Student: Which surface of the target does the binder cover? The target is a molecular chaperone from Eubacteriales, or possibly one domain of it, and the binder is a nanobody.

Target sequence: MEDNRAEQIEALEVLTEFNDRLVHNMEIIVKELKGERLDDTDQFLKGIVDAVNWEIQVVNGTLDTLNDGKVRVDKAGFNTAIVALSDAIAAKDDARMAVEFENVIPVFQQLGEAAKEVTK

Starting nanobody: EVQLVESGGGLVQPGGSLRLSCAASGFKLYGYNTAWYRQAPGKGRELVAGIDFEGSTNYADSVKGRFTISRDNAKNTLYLQMNSLRPEDTAVYYCAARPVLSGADGDDVHWGQGTLVTVSS

Structure prediction before any mutation:
């Protein structure tokens, strides 16, 4: 990621356009993983994973802007939540995945708020 | 402790076949996004074929129909069957595995050390 602040702001603006949808999709998949699986739940999971990874890339490239002036994203806490979810998905354990999605939802809500704040 | 070891490279004539293997230890490939990359002299590393954490495969256009990626979960091994080899397939081939989600540092990819494939008459 370039260290150009304008490019970081552009990436965060894009993130704000999609972040609420991602969080909403996480809420939906929690329900599916708790016993309401559909024929396409695994395809839905793949889409969520792709979106989460994209937002992680944005965070990795924009942390200086996100945290300018005060800590808005706790990198260690963010990474801990991501690793726990990643491990649950790798284990293919629906109940565990549901728990870890529930744990990451507020983390990604806070990320969306941070991105909105710094792009005003 | 985490390790990927490639094998199966060598010298082969155009039109020939090779099968590459990548044995993983210290983690289970089944839960990872796994792929073969290659790097020819003086060029960047390029994706050849991948299998994602759900088992879906993808291929570079240059190898479609000639190469087949597979993963044997019981043997914890990723394979690349390479048929109809061409001189432009000459490269060092690398096995890669990355977690379903990258960490915040963005640097979670496990790489093997590579195995050389030379396609030459």
């Amino acid at each position: 990621m370039e260290d150009n602040r304008a490019e970081q702001i552009e990436a965060l603006e894009v993130l704000t356009e999609f972040n609420d949808r991602l969080v909403h999709n996480m809420e939906i998949i929690v329900k599916e993983l708790k016993g309401e699986r559909l024929d396409d739940t695994d395809q839905f999971l793949k889409g969520i994973v792709d979106a989460v990874n994209w937002e992680i890339q944005v965070v990795n490239g924009t942390l200086d802007t996100l945290n300018d002036g005060k800590v808005r994203v706790d990198k260690a806490g963010f990474n801990t939540a991501i690793v726990a979810l990643s491990d649950a998905i790798a284990a293919k354990d629906d109940a565990r995945m549901a728990v870890e999605f529930e744990n990451v939802i507020p983390v990604f809500q806070q990320l969306g708020e941070a991105a909105k704040e710094v792009t005003k | 402790e985490v390790q990927l070891v490639e094998s199966g490279g060598g010298l082969v004539q155009p039109g020939g076949s090779l099968r590459l293997s990548c044995a993983a230890s210290g983690f289970k490939l089944y839960g990872y996004n796994t792929a073969w990359y290659r790097q020819a002299p003086g060029k960047g590393r390029e994706l050849v074929a991948g299998i994602d954490f759900e088992g879906s495969t993808n291929y570079a256009d240059s190898v479609k129909g000639r190469f087949t990626i597979s993963r044997d979960n019981a043997k914890n091994t990723l394979y690349l069957q390479m048929n109809s080899l061409r001189p432009e397939d000459t490269a060092v081939y690398y096995c890669a595995a990355r977690p379903v989600l990258s960490g915040a540092d963005g640097d979670d990819v496990h790489w093997g050390q590579g195995t050389l494939v030379t396609v030459s008459s």

Tutor: It covers a mostly helical face, where hydrophobic side chains lie among asparagines and lysines. All structures and binding effects here come from computation, and none is measured. Numbering runs sequentially along each chain, without an antibody scheme, and the best design so far is the template for the next.

Student: What do A104S and G106A do in the binder's CDR3 loop?

Tutor: Together they are predicted to destabilize the complex. Ala104 rests against the target's Phe78, with backbone hydrogen bonds to Asn60 and Asn79, while Gly106 only grazes Asn60. The variant has no reliable placement. Added polarity or lost flexibility could be responsible.

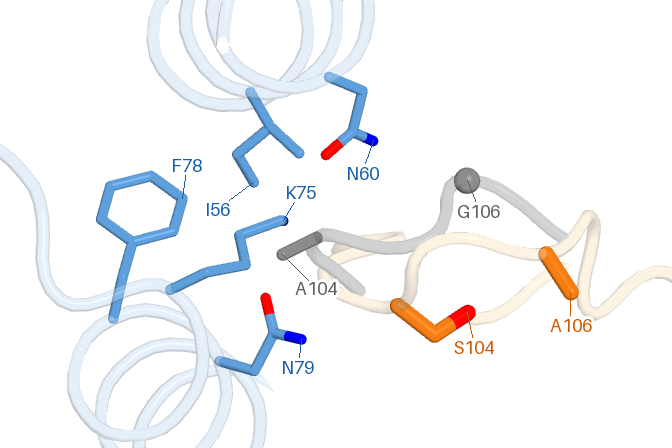
A104S and G106A near the target's Asn60, Phe78 and Asn79, with old side chains gray, new ones orange and target residues blue. Only one of the repeated predictions is pictured each time, with dashes for its possible hydrogen bonds; the description keeps to bonds found in a majority of the models.

Student: What about F53Y, in CDR2?

Tutor: It comes out behind in the prediction. Phe53 lies against the target's Leu45, Lys46, Val49 and Ile89, and its backbone bonds to Lys92. An added hydroxyl may fit poorly in this arrangement, though the new pose is too uncertain to tell.

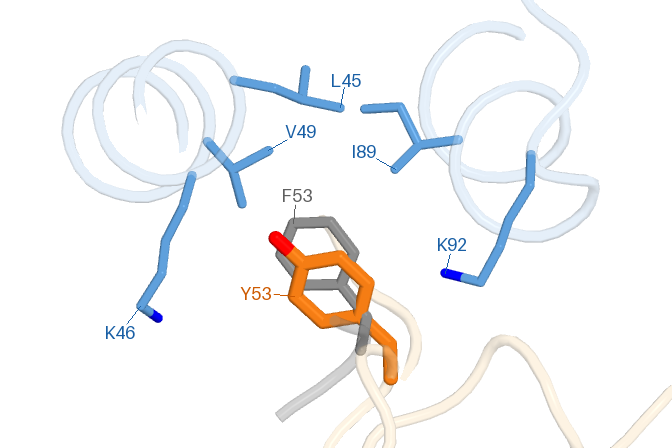
F53Y with the target's Leu45, Lys46, Val49, Ile89 and Lys92.

Student: And S102K with G103M, in CDR3?

Tutor: The prediction is about level, so the template stays. Both positions keep their backbone bonds, to the target's Asn53 and Asn60 respectively. Lys102 adds packing against Asn53 and Gln57, and Met103 against Asn79 and Val83. Elsewhere, binder Asp52 gains a salt bridge to Lys46, while binder Val100 loses contact with Ala90. Extra contacts need not bring a net gain.

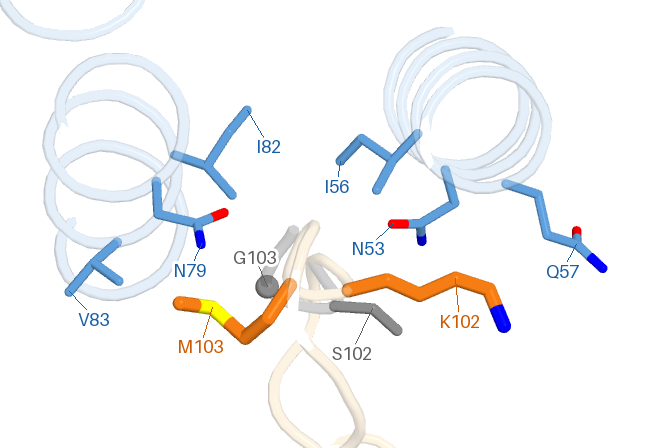
S102K and G103M with the target's Asn53, Gln57, Asn79 and Val83.

Student: How does D108F fare, further along CDR3?

Tutor: This substitution is predicted to destabilize the complex. Asp108 has no lasting contact with the target, and the variant cannot be placed confidently, so contacts do not explain the loss.

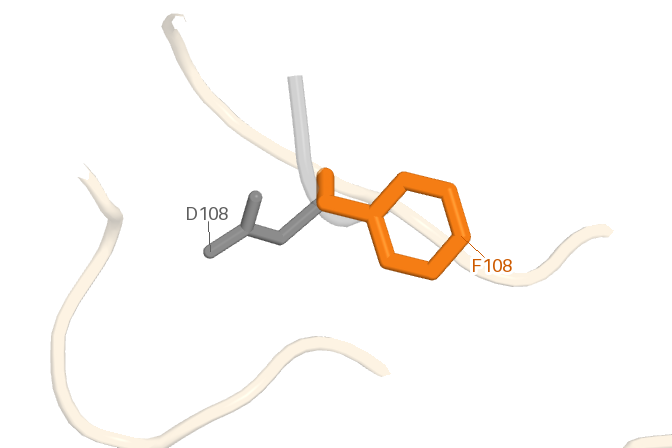
D108F, with no target residue near enough to draw.

Student: What happens with S56D, in CDR2?

Tutor: Predicted stability is essentially unchanged, and it is not kept. Ser56 makes no steady contact, whereas Asp56 and the binder's Asp52 both form salt bridges to the target's Lys46. The cost of drawing charges out of water may cancel their attraction.

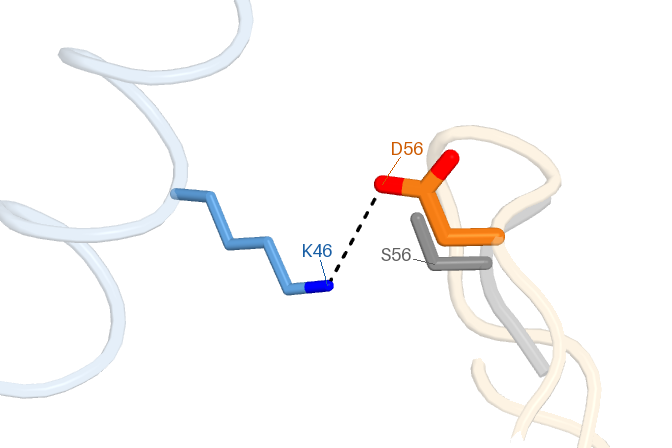
S56D beside the target's Lys46.

Student: And L101P, in CDR3?

Tutor: That design comes out far behind in the prediction. Leu101 nestles among the target's Val49, Val52, Ile82, Leu85 and Ser86, and its backbone bonds to Ser86. Proline yields no dependable pose. It probably cannot fill this hydrophobic site, and it also constrains the backbone and removes an amide hydrogen.

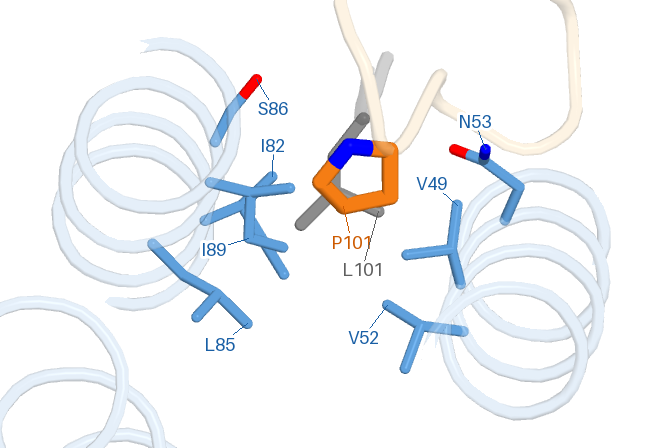
L101P laid onto the template's pose, among the target's Val49, Val52, Ile82, Leu85 and Ser86.

Student: Suppose L101D is paired with S102L?

Tutor: The pair is predicted to destabilize the complex greatly. No trustworthy pose replaces Leu101's packing and Ser102's backbone bond to the target's Asn53. Burying a carboxylate among hydrophobic groups is a likely cost, although S102L may contribute.

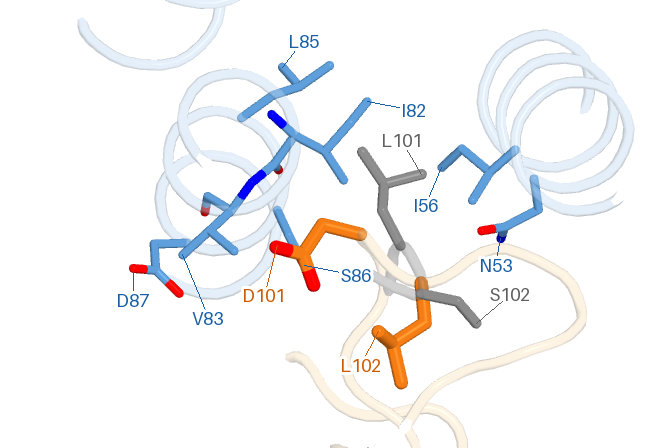
L101D and S102L laid onto the template's pose, near the target's Asn53, Ile82, Leu85 and Ser86.

Student: What of V100G with L101H?

Tutor: In the prediction, it falls far behind. Val100 normally touches the target's Val49, Ile89 and Ala90, extending the patch that Leu101 covers. The variant's placement is unresolved, but removing one side chain and making its neighbour more polar plausibly spoils that cover.

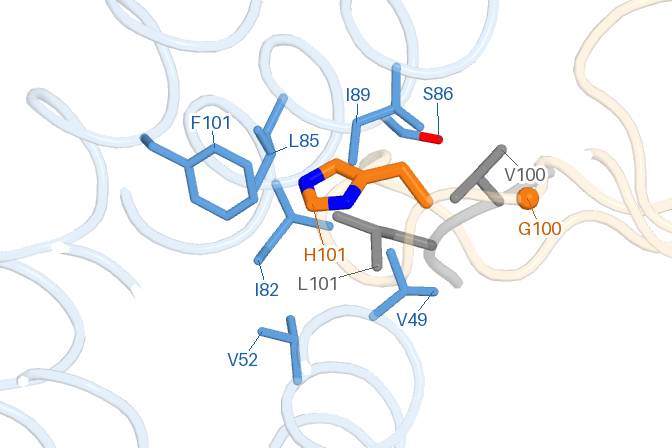
V100G and L101H laid onto the template's pose, near the target's Val49, Val52, Leu85 and Ile89.

Student: And L101Y with S102R?

Tutor: A large destabilization is predicted. The template's hydrophobic packing and bond to the target's Asn53 give way to an uncertain pose. Tyrosine may be too bulky or polar for the leucine's site, though its effect cannot be separated from arginine's.

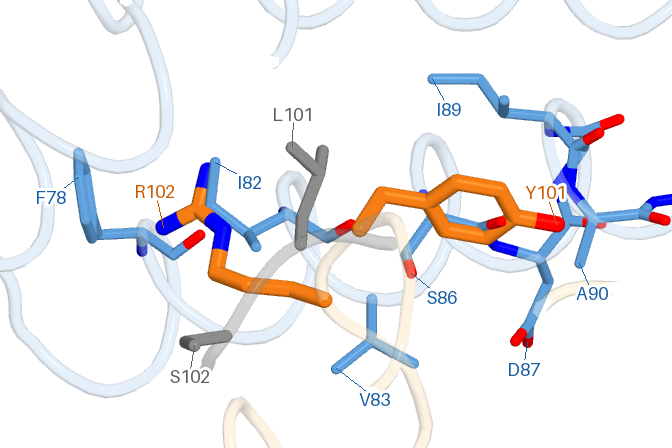
L101Y and S102R laid onto the template's pose, near the target's Ile82, Ser86 and Ile89.

Student: How do F53M and G106A do together?

Tutor: They come out far behind in the prediction. Methionine replaces the flat ring lying against the target's Val49 and Ile89 with a flexible chain, while alanine restricts a glycine that hardly meets the target. Either could matter, and there is no reliable pose to distinguish them.

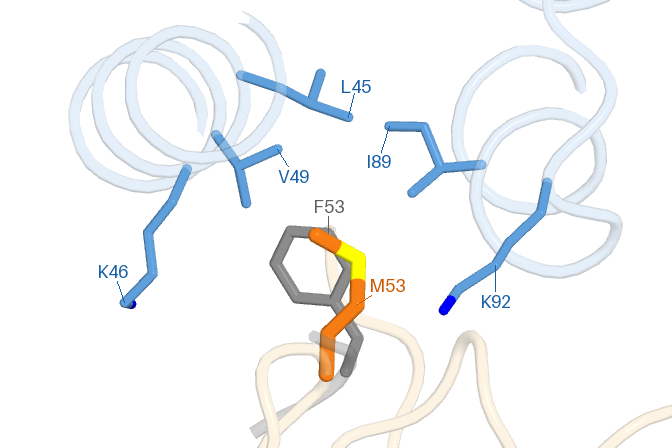
F53M with the target's Leu45, Lys46, Val49 and Ile89.

Student: What about D52A in CDR2 with P99A in CDR3?

Tutor: This design is predicted to destabilize the complex. Asp52 only brushes the target's Lys46, as Pro99 does Ser86, and the variant has no clear placement. Such faint contacts explain little, so perhaps one or both residues support loop shape.

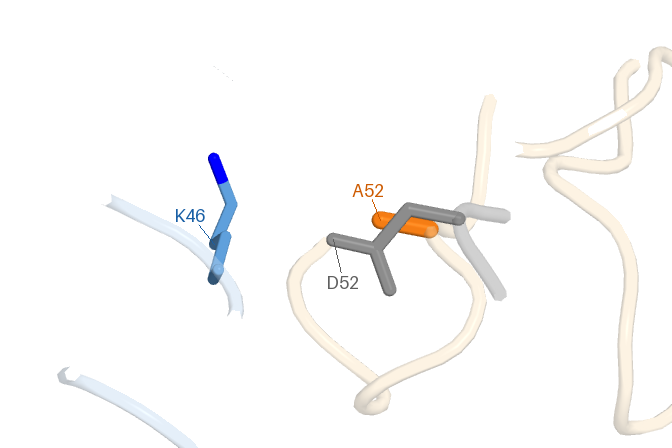
D52A beside the target's Lys46.

Student: And F53Y combined with G103I?

Tutor: It comes out far ahead in the prediction and becomes the template. Of phenylalanine's contacts, Tyr53 keeps only the target's Val49. Ile103 trades glycine's backbone bond to Asn60 for packing against Asn79, and binder Asp105 now bonds to Asn60 through backbone. Binder Glu54 also leaves the target's like-charged Asp42 for Lys46, which may relieve repulsion.

Since F53Y alone loses, G103I appears to drive the gain, at least alongside tyrosine. Its effect with Phe53 is unknown.

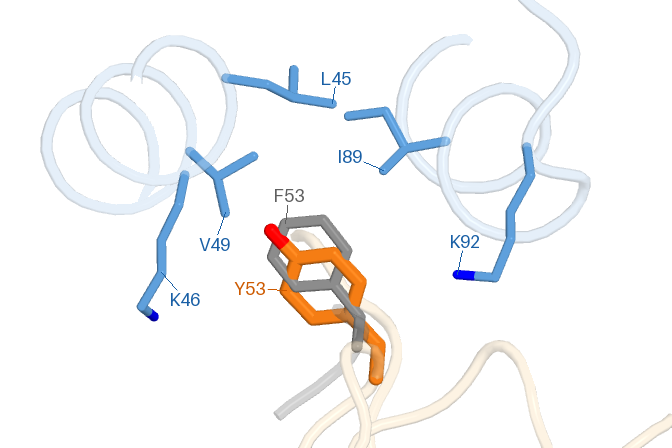
F53Y amid the target's Leu45, Lys46, Val49, Ile89 and Lys92.

Student: What does I103L do to this template?

Tutor: It is predicted to destabilize the complex. Leucine keeps the contact with the target's Asn79, adds Ile82 and regains the backbone bond to Asn60, but binder Glu54 loses Lys46. Isoleucine branches close to the backbone, unlike leucine or methionine, so it may hold the loop in a more suitable shape.

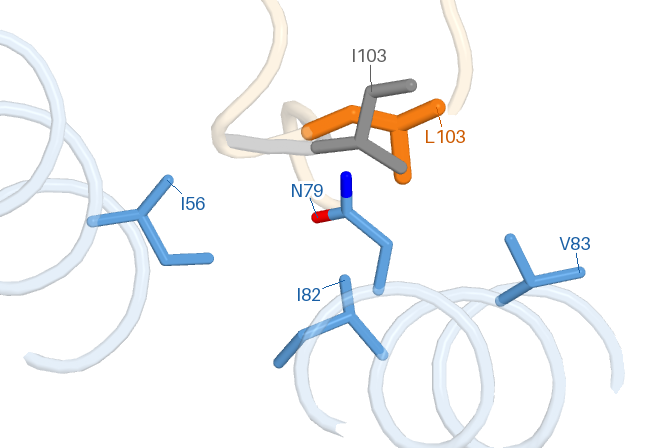
I103L with the target's Ile56, Asn79, Ile82 and Val83.

Student: How about V109D, in CDR3?

Tutor: This one comes out ahead in the prediction and is carried into the template. Neither valine nor aspartate contacts the target steadily, but binder Ala104 gains packing against the target's Val59. The benefit seems indirect, perhaps through loop positioning.

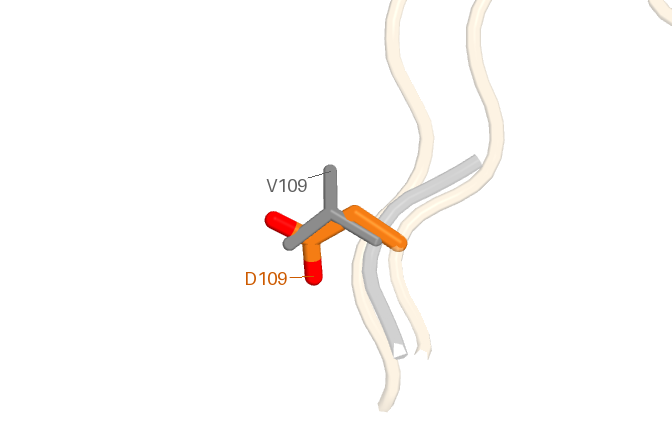
V109D, with no target residue near enough to draw.

Student: And G31D, in CDR1?

Tutor: The prediction puts it behind the template. Gly31 just skims the target's Ala90. Aspartate sits against that residue, but binder Tyr30 loses its contact with Lys92. A charged side chain here may displace the loop for little return.

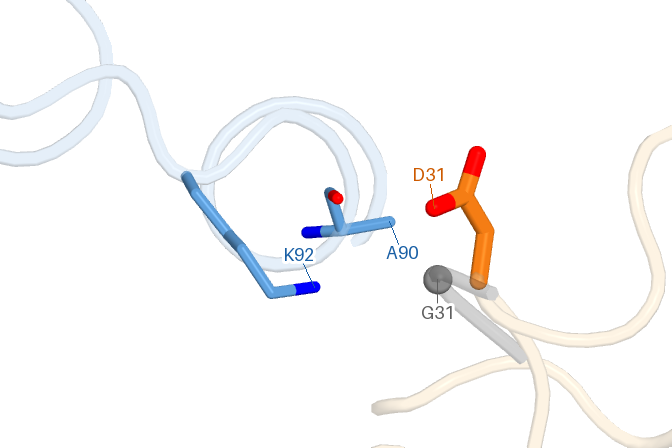
G31D beside the target's Ala90 and Lys92.

Student: Which design is best overall?

Tutor: The one carrying F53Y, G103I and V109D. It comes out far ahead of the start, with a moderately confident predicted interface.

Its sequence: EVQLVESGGGLVQPGGSLRLSCAASGFKLYGYNTAWYRQAPGKGRELVAGIDYEGSTNYADSVKGRFTISRDNAKNTLYLQMNSLRPEDTAVYYCAARPVLSIADGDDDHWGQGTLVTVSS

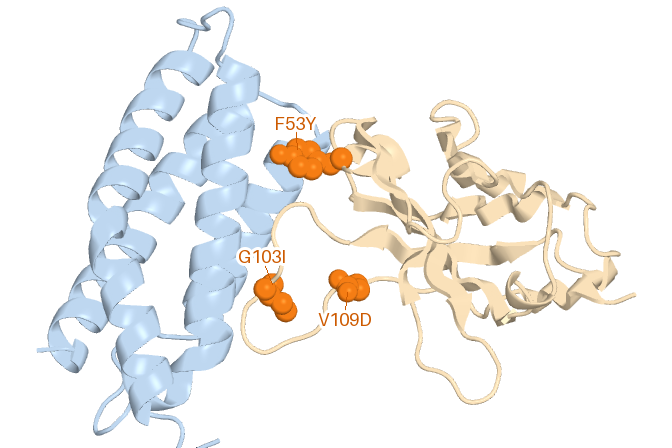
The whole final complex, with the target pale blue, the binder pale orange and the side chains from F53Y, G103I and V109D as orange spheres.

Student: So what does this target want from a binder?

Tutor: The predictions favor an aliphatic core in CDR3, with Val100 and Leu101 covering the target's patch around Val49, Ile82, Leu85 and Ile89. Isoleucine is preferred at binder position 103, against Asn79, and the small Ala104 fits by Val59 and Phe78. Backbone hydrogen bonds tie this loop to the target's Asn53, Asn60, Asn79 and Ser86, while its acidic Asp105 pairs with Lys75.

From the other binder loops, an aromatic ring at 53 meets Val49 and Ile89, Glu54 meets Lys46, and Tyr30 meets Lys92. Tyrosine at 53 is favored only in company with Ile103. Away from direct contact, the predictions prefer aspartate at binder positions 108 and 109.

They argue against proline, charge or polar rings in place of Leu101, and against aspartate at 31. Replacing the binder's Asp52, Pro99 or Gly106 also looks risky, though that evidence, like much of it for Leu101, comes from paired substitutions. Extra salt bridges to the target's Lys46 bring no predicted gain.